# An antibody Fv against a TIGR00725 family protein

The target was a TIGR00725 family protein: MRVSLIGGGSVPPETAATAERVGRLAGERGHTLVCGGLGGVMEAACRGARDAGGETVGILPTADPADANEFVTTPVATGLGHARNALVPLNGDAVVAVDGGPGTLSELGFALVFDRPVAGLDTHAVDGVEACDSAAEALAYVEDVVGRP

The starting Fv, with each chain numbered sequentially, was: VH: DVQLQESGPSLVKPSQTLSLTCSVTGDSSGIKKVSWIRKFPGNRLEYMGYVTKGGTTKYNPSLKSRISITRDTSKNQYYLDLNSVTTEDTATYYCANLQKDYWGQGTLVTVSA VL: DIVLTQSPATLSVTPGNSVSLSCRASQSIDIDLHWYQQKSHESPRLLIKAGTFLASGIPSRFSGSGSGTDFTLSINSVETEDFGMYFCQQDDEIPPTFGGGTKLEIK

Computed backbone of the complex, before any changes:
């Protein structure tokens, strides 16, 4: 399935390690990673997915596909600026959120409006976001919810 | 500050149901999930399972159908039921929010005739 | 289930000396290993998250290293408040599992 990964563009090393772990597990389990294509959580998750041989889609706010981080396999330039934030959850079957800045909160809101399953790792405590303690738990949750008849 | 506190009987007879309550008090706005962990004599720890505020549960397969974890969101309380106990269920029982590293003080439950 | 083997079972140390505690996983768990301290009659306290990251409020004399199957908790210049039990815990696979513990005691 497609797993949308959302989180901050500049984050501490621990947060980046969490995102990388989510990306690696997603790649190992044959999922495509979808994200905003930039730095921080997005770059770390793409790095993890690529280490596992997974595909990564970066939906960029800018008009130049070359702005994607080096681990994106399919860059998508939009030129939409902040409006691009809605496209990340829209293009996933489920969402995993890592950490919690203001931009992450906006993407969580779009994910919930689009009725996407959302697993959270150390992110905003919002109704509709499943609180998970590990990358394995987060992926197990979204896989279970998406796989229901 | 947040406090988690276990309560319930300290002695349970074999074949009965062990029932514990975890009360969450203080600024609990960030507490969306409660896990149960037990510590056996000899310092072995076992993860038992969790329930979220939304009602999602997950149990350790080793406890199979003996375990039930529930909650009452209006009371901010979380409950553990362990059916058909034996003396091997004697342990100190903890409730915890692992994300925030909040633990109750633990309650010793002895299963004895 | 993933088995975590901690060694040694007991470690006697004079305050001021440094020690290392070992945790070995039965299969690779990447970096998904956490270290807890538990003193007598107290609840566990998180020391190290994800192999190497120091938890909030934990003194810098604690450090974690390793990945995959072999993990180490190091305590530089042990203080008297450090005596107690140390547990490793994995959450790479469900259910989470704990190691058997290492008791750190005064020599």
């Amino acid at each position: 399935m497609r797993v949308s990964l959302i989180g901050g563009g500049s984050v501490p090393p621990e947060t980046a390690a969490t995102a990388e772990r989510v990306g690696r597990l997603a790649g190992e389990r044959g999922h495509t990673l979808v994200c905003g294509g930039l730095g921080g959580v997005m770059e770390a998750a793409c790095r993890g997915a690529r280490d596992a041989g997974g595909e990564t889609v970066g939906i960029l706010p800018t008009a130049d596909p070359a702005d994607a981080n080096e681990f994106v396999t399919t860059p998508v330039a939009t030129g939409l600026g902040h409006a691009r934030n809605a496209l990340v959850p829209l293009n996933g079957d489920a969402v995993v959120a890592v950490d919690g800045g203001p931009g992450t909160l906006s993407e969580l809101g779009f994910a919930l409006v689009f009725d996407r399953p959302v697993a959270g790792l150390d992110t905003h405590a919002v109704d509709g976001v499943e609180a998970c303690d590990s990358a394995a738990e987060a992926l197990a949750y979204v896989e279970d919810v998406v796989g229901r008849p | 500050d947040v406090q988690l506190q276990e309560s319930g009987p300290s002695l349970v007879k074999p074949s009965q149901t062990l029932s514990l309550t975890c009360s969450v008090t203080g600024d609990s706005s960030g507490i969306k999930k409660v896990s149960w962990i037990r510590k056996f004599p000899g310092n072995r720890l076992e993860y038992m399972g969790y329930v979220t505020k939304g009602g999602t549960t997950k149990y350790n397969p080793s406890l199979k159908s003996r375990i039930s974890i529930t909650r009452d969101t209006s009371k901010n309380q979380y409950y553990l039921d362990l059916n058909s106990v034996t003396t091997e269920d004697t342990a100190t029982y903890y409730c915890a929010n692992l994300q925030k590293d909040y633990w109750g003080q633990g309650t010793l439950v002895t299963v004895s005739a | 289930d993933i088995v975590l083997t901690q060694s040694p079972a007991t470690l006697s140390v004079t305050p001021g000396n440094s020690v290392s505690l070992s945790c070995r996983a039965s299969q690779s768990i990447d970096i998904d290993l956490h270290w807890y301290q538990q003193k007598s009659h107290e609840s566990p306290r998180l020391l190290i998250k994800a192999g190497t990251f120091l938890a909030s409020g934990i003194p810098s004399r604690f450090s974690g290293s390793g990945s995959g199957t072999d993990f180490t908790l190091s305590i530089n210049s042990v203080e008297t408040e450090d005596f107690g039990m140390y547990f490793c815990q994995q959450d790479d696979e469900i259910p989470p599992t704990f190691g058997g513990g290492t008791k750190l005691e005064i020599k």

Nothing was measured in the laboratory, and all structures and effects on binding are a model's predictions.

## The acidic patch around target D133

The first candidate combined heavy-chain T56→D with light-chain D91→A. The threonine had rested against target E130, while the aspartate had met target S134 through packing and a backbone hydrogen bond. The candidate ranked far worse, with no reliable placement on the target, and the starting design remained the incumbent. Repulsion between the new aspartate and E130 was plausible, but the two edits could not be separated.

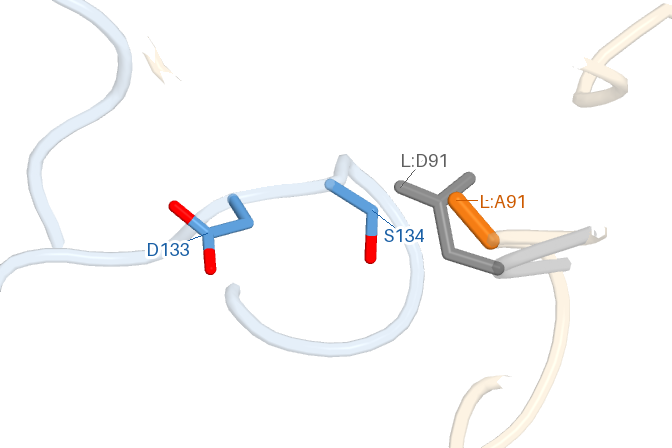
Light-chain D91→A near target D133 and S134, with the old side chain gray, the new one orange and target residues blue. In every panel, a dashed line is a polar contact in that particular model; only those that persist from model to model count as bonds in the text.

Heavy-chain K33→I replaced a lysine that formed salt bridges with target D133 and E137. The predicted loss was large, and the complex could not be modelled confidently. Isoleucine cannot pair with carboxylates, which suggested that the lysine's charge anchored this patch.

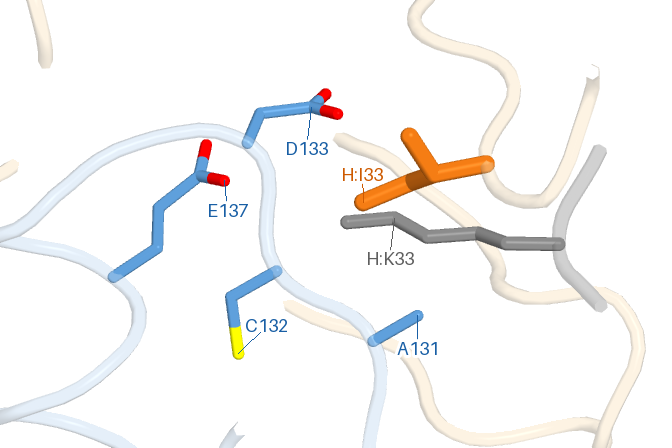
Heavy-chain K33→I near target D133 and E137.

Heavy-chain K32→R came with light-chain D30→Y. The lysine had touched target A125 and paired with D127, and the aspartate had bridged target R21 and R24. This candidate came out far ahead in the prediction and became the incumbent. Arginine preserved the lysine's contacts, while tyrosine lay against both target arginines and hydrogen-bonded to target E28. Heavy-chain K33 and T52 also gained contacts with target A131 and E130, respectively. Aromatic packing or arginine's broader charged group may have helped.

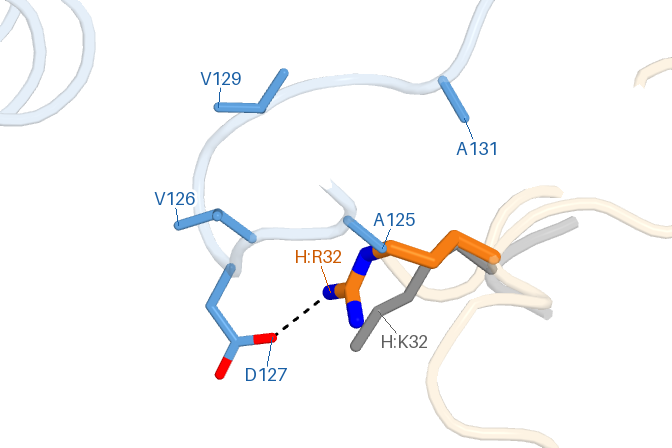
Heavy-chain K32→R near target A125 and D127.

Heavy-chain K33→M/Q99→Y changed the lysine bridging target D133 and E137 and a glutamine lying against target D122. Predicted binding was greatly reduced, and no dependable pose emerged. Losing the lysine's charge again offered an explanation, although the tyrosine may have contributed.

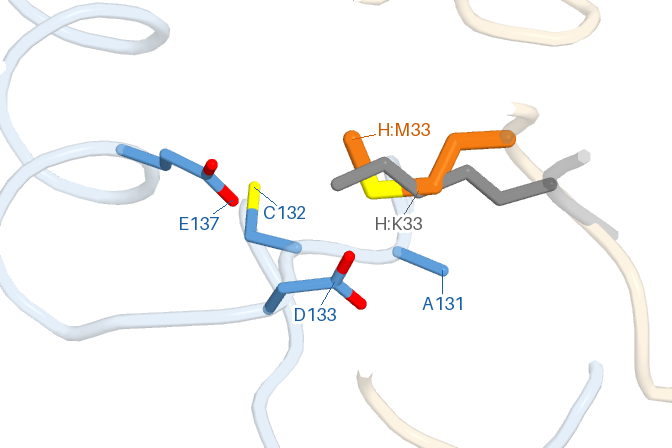
Heavy-chain K33→M near target D133 and E137.

Heavy-chain Q99→R altered only the glutamine beside target D122. It ranked better and was carried forward. The arginine formed a salt bridge with D122 and hydrogen bonds to target T18 and the D133 backbone. A long, positive side chain apparently suited this acidic site, even though light-chain K49 lost its own bridge to D122 and heavy-chain Y50 lost a hydrogen bond to target E137.

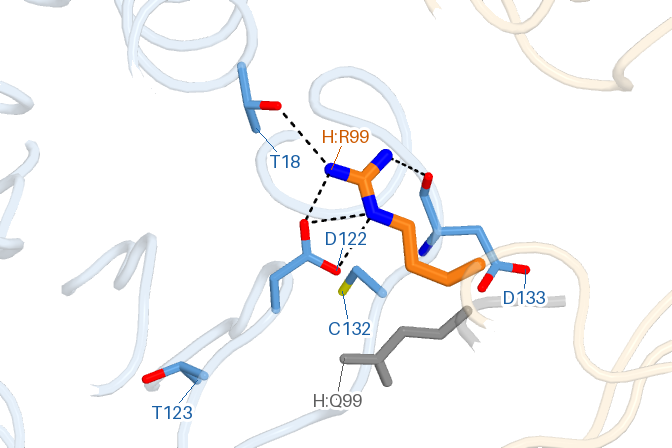
Heavy-chain Q99→R near target T18, D122 and D133.

## The target's R21 helix and the adjoining acidic surface

Heavy-chain L98→I was paired with light-chain D32→L. The original leucine had only grazed target D133, whereas the aspartate had formed a salt bridge with target R21. A large predicted loss followed, leaving the binding geometry uncertain. Removal of the bridge was a likely contributor, but the altered branching at heavy-chain 98 could also have mattered.

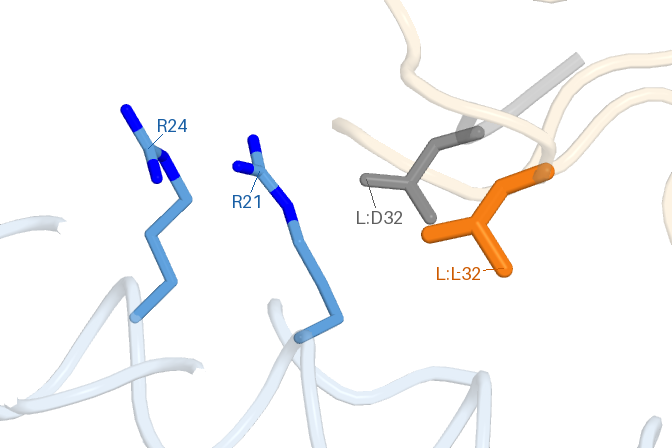
Light-chain D32→L near target R21 and R24.

Heavy-chain R32→Y/Y50→R replaced the arginine paired with target D127 and the tyrosine resting on target E137. The candidate ranked far worse and yielded no trustworthy contacts. The lost salt bridge or a poor fit of either new side chain might have been responsible.

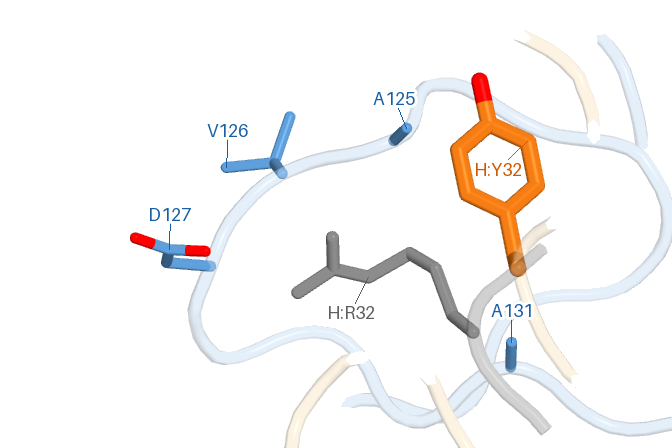
Heavy-chain R32→Y near target A125 and D127.

Light-chain D92→G removed an aspartate that bridged target R21 and R24. Predicted binding improved, and the edit joined the incumbent. Glycine merely brushed target A136, while heavy-chain Y50 recovered its hydrogen bond to target E137. These contacts did not readily explain the gain; added flexibility may have let the loop settle.

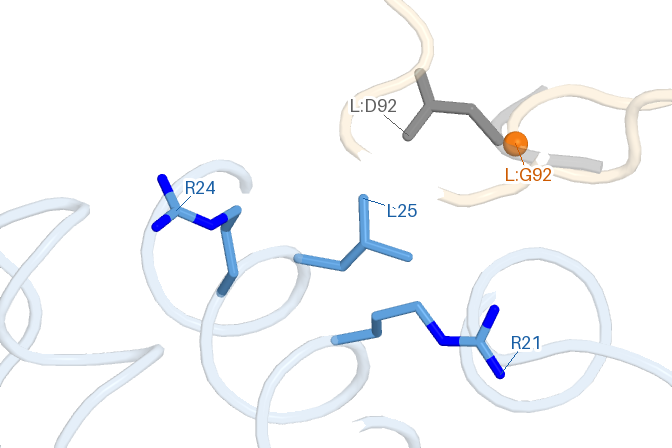
Light-chain D92→G near target R21 and R24.

Heavy-chain L98→N and light-chain I31→Y changed residues in marginal contact with target D133 and A17, respectively. The pair fell far behind in the prediction, without a credible bound arrangement. Such faint contacts explained little, and either residue may instead have supported the shape of its loop.

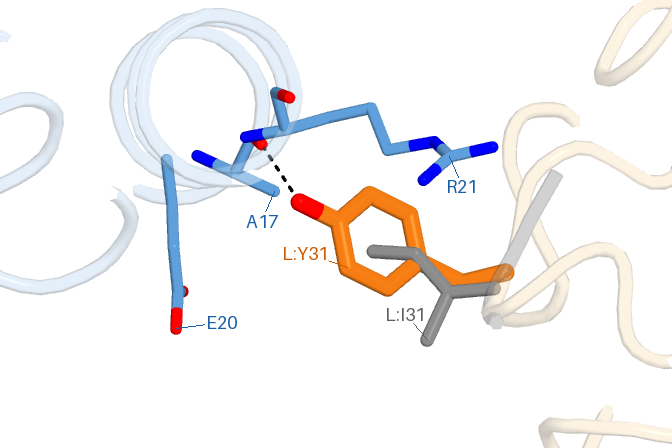
Light-chain I31→Y near target A17, E20 and R21.

Light-chain F53→I replaced a ring that covered target P13, E14 and A17. It ranked worse. Isoleucine reached only E14, suggesting that this stretch of helix favored the broader aromatic surface.

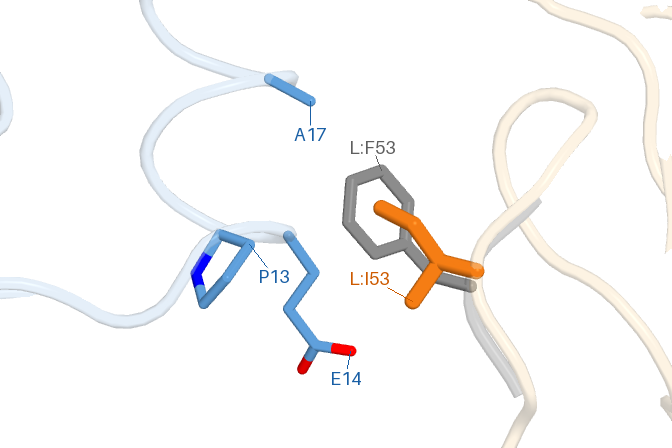
Light-chain F53→I near target P13, E14 and A17.

## Target residues 122–137 and the R24 flank

Heavy-chain Y50→P accompanied light-chain D91→Y. The old tyrosine had hydrogen-bonded to target E137, and the aspartate had made packing and backbone contacts with target S134. Predicted binding was essentially unchanged, so the incumbent stayed. Proline scarcely reached E137, the new tyrosine still lay against S134, and heavy-chain R99 lost its bond to target T18. Neither original side chain seemed indispensable, although opposing effects could have cancelled.

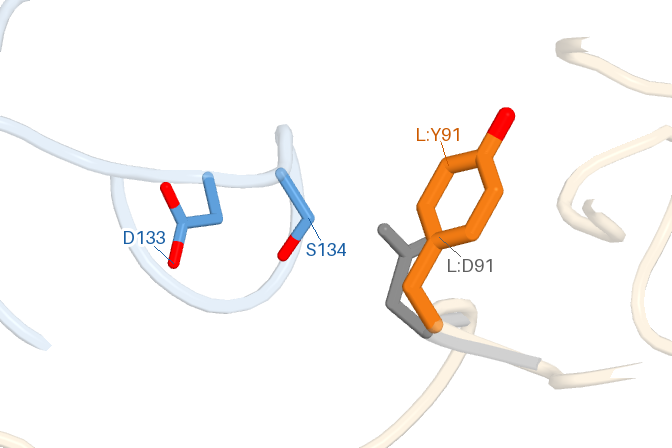
Light-chain D91→Y near target D133 and S134.

Heavy-chain R32→E/R99→Q exchanged the arginines that bridged target D127 and D122, respectively. The result was a predicted loss. Glutamate touched target A125 and A131 without pairing with D127, and glutamine kept only a hydrogen bond to D122. Although light-chain K49 regained its bridge to D122, the acidic surface appeared to prefer the more positive heavy chain.

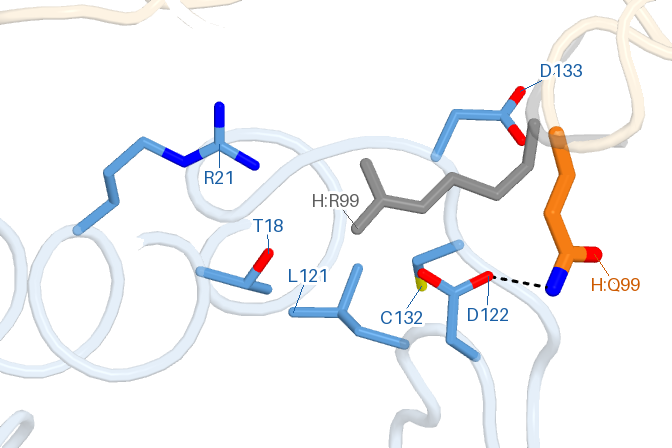
Heavy-chain R99→Q near target T18, D122 and D133.

Heavy-chain Y50→H/L98→H replaced the tyrosine bonded to target E137 and the leucine at the edge of target D133. This candidate ranked far worse. Both histidines made only glancing contacts, heavy-chain R32 lost its bridge to target D127, and packing against target E130 and A131 diminished. The spread of these changes suggested that the heavy-chain loops had shifted.

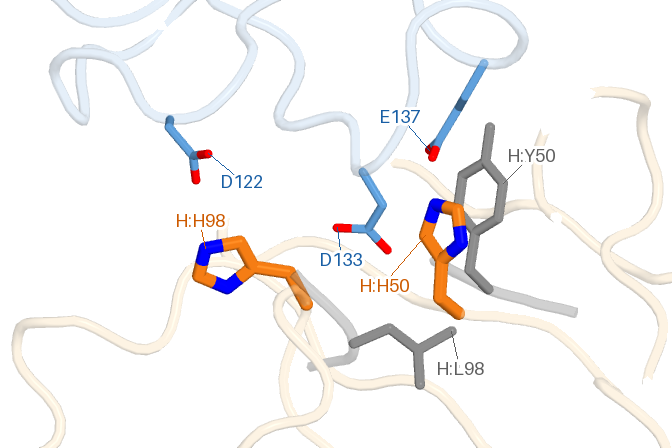
Heavy-chain Y50→H/L98→H near target D122, D133 and E137.

Light-chain Y30→L changed a tyrosine that lay against target R21 and R24 and by then hydrogen-bonded to target E20 and R24. Predicted binding was reduced. Leucine retained the packing but neither hydrogen bond, so tyrosine's hydroxyl probably added something that nonpolar bulk could not.

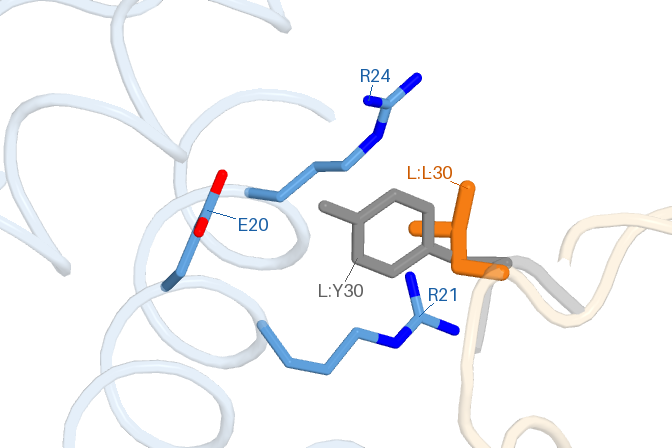
Light-chain Y30→L near target E20, R21 and R24.

## The CDR-H2 and CDR-L3 loops

Heavy-chain T52→S/K53→Y altered a threonine that touched and hydrogen-bonded to target E130 and a lysine with no persistent target contact. The candidate came out ahead in the prediction and became the incumbent. Serine kept the hydrogen bond, and tyrosine skimmed target D127. Heavy-chain R99 gained a backbone hydrogen bond to target D133, while heavy-chain K33 lost its packing against target A131. The benefit may have been indirect and could not be assigned to either edit.

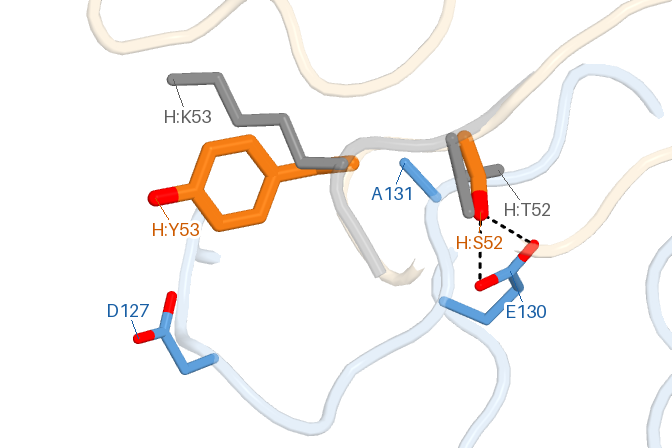
Heavy-chain T52→S/K53→Y near target D127, E130 and A131.

Light-chain P96→R replaced a proline that had no stable contact with the target. It ranked worse. Arginine bridged target D133 and E137, and light-chain I94 gained packing against E137. However, heavy-chain Y50 lost its packing there, heavy-chain K58 its bridge to target D144, and heavy-chain R99 a backbone bond to D133. The new salt bridges seemingly cost more than they supplied.

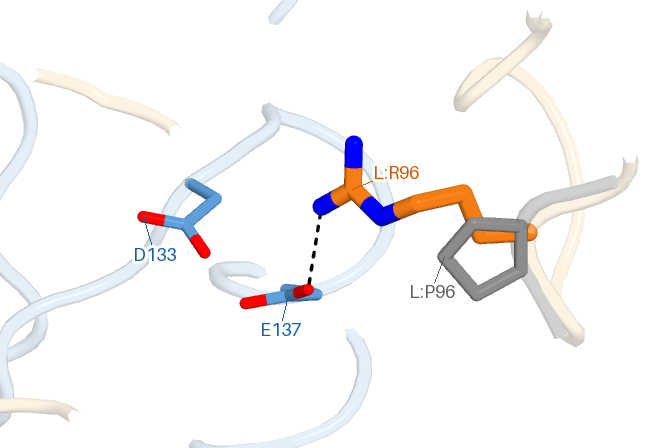
Light-chain P96→R near target D133 and E137.

Light-chain I94→V/P96→R combined the same proline edit with shortening an isoleucine that lightly touched target A136, E137 and A140. The predicted loss was large. Valine no longer reached A140, and arginine bridged only E137. The heavy-chain Y50 and K58 contacts again disappeared, as did the bond from heavy-chain R99 to target T18. The smaller side chain may have compounded a disturbance caused by replacing proline.

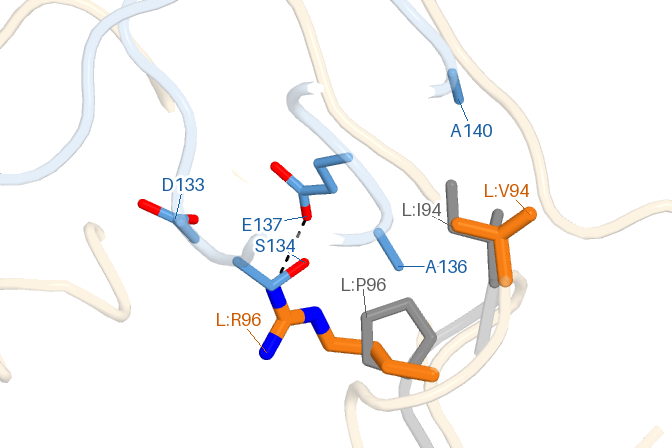
Light-chain I94→V/P96→R near target D133, A136, E137 and A140.

## The interface as a whole

The best design carried heavy-chain K32→R/T52→S/K53→Y/Q99→R and light-chain D30→Y/D92→G. It ranked far better than the start and had a confidently predicted interface.

Its sequence was: VH: DVQLQESGPSLVKPSQTLSLTCSVTGDSSGIRKVSWIRKFPGNRLEYMGYVSYGGTTKYNPSLKSRISITRDTSKNQYYLDLNSVTTEDTATYYCANLRKDYWGQGTLVTVSA VL: DIVLTQSPATLSVTPGNSVSLSCRASQSIYIDLHWYQQKSHESPRLLIKAGTFLASGIPSRFSGSGSGTDFTLSINSVETEDFGMYFCQQDGEIPPTFGGGTKLEIK

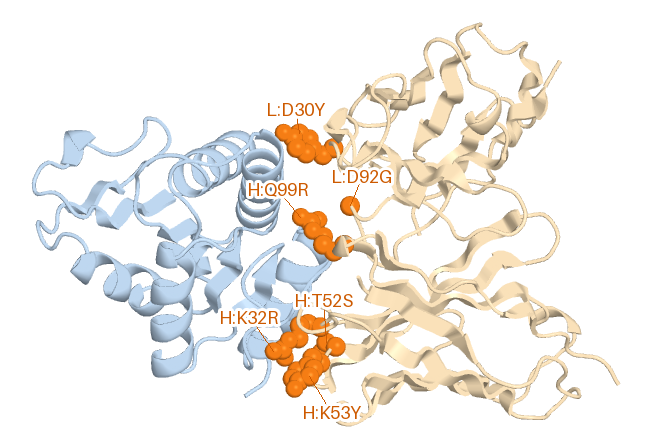
The final complex, with the target pale blue, the binder pale orange and side chains that differ from the start as orange spheres.

The predictions favored positive heavy-chain residues facing the target's acidic surface: K33 at D133 and E137, R99 at D122, and R32 at D127. Heavy-chain S52 added a hydrogen bond to target E130, and heavy-chain K58 a salt bridge to target D144. In the light chain, they favored aromatic residues along the target helix, with Y30 against E20, R21 and R24, and F53 across P13, E14 and A17. Light-chain D32 and K49 retained complementary charges opposite target R21 and E14, while glycine was preferred to aspartate at light-chain 92.

The predictions disfavored neutralizing heavy-chain K33, making either of those aromatic residues aliphatic, and replacing light-chain P96 with arginine despite the salt bridges it offered. Every candidate that altered heavy-chain L98 also ranked far worse, although each carried a second edit. Added positive charge appeared useful where it left most of the surrounding contacts intact.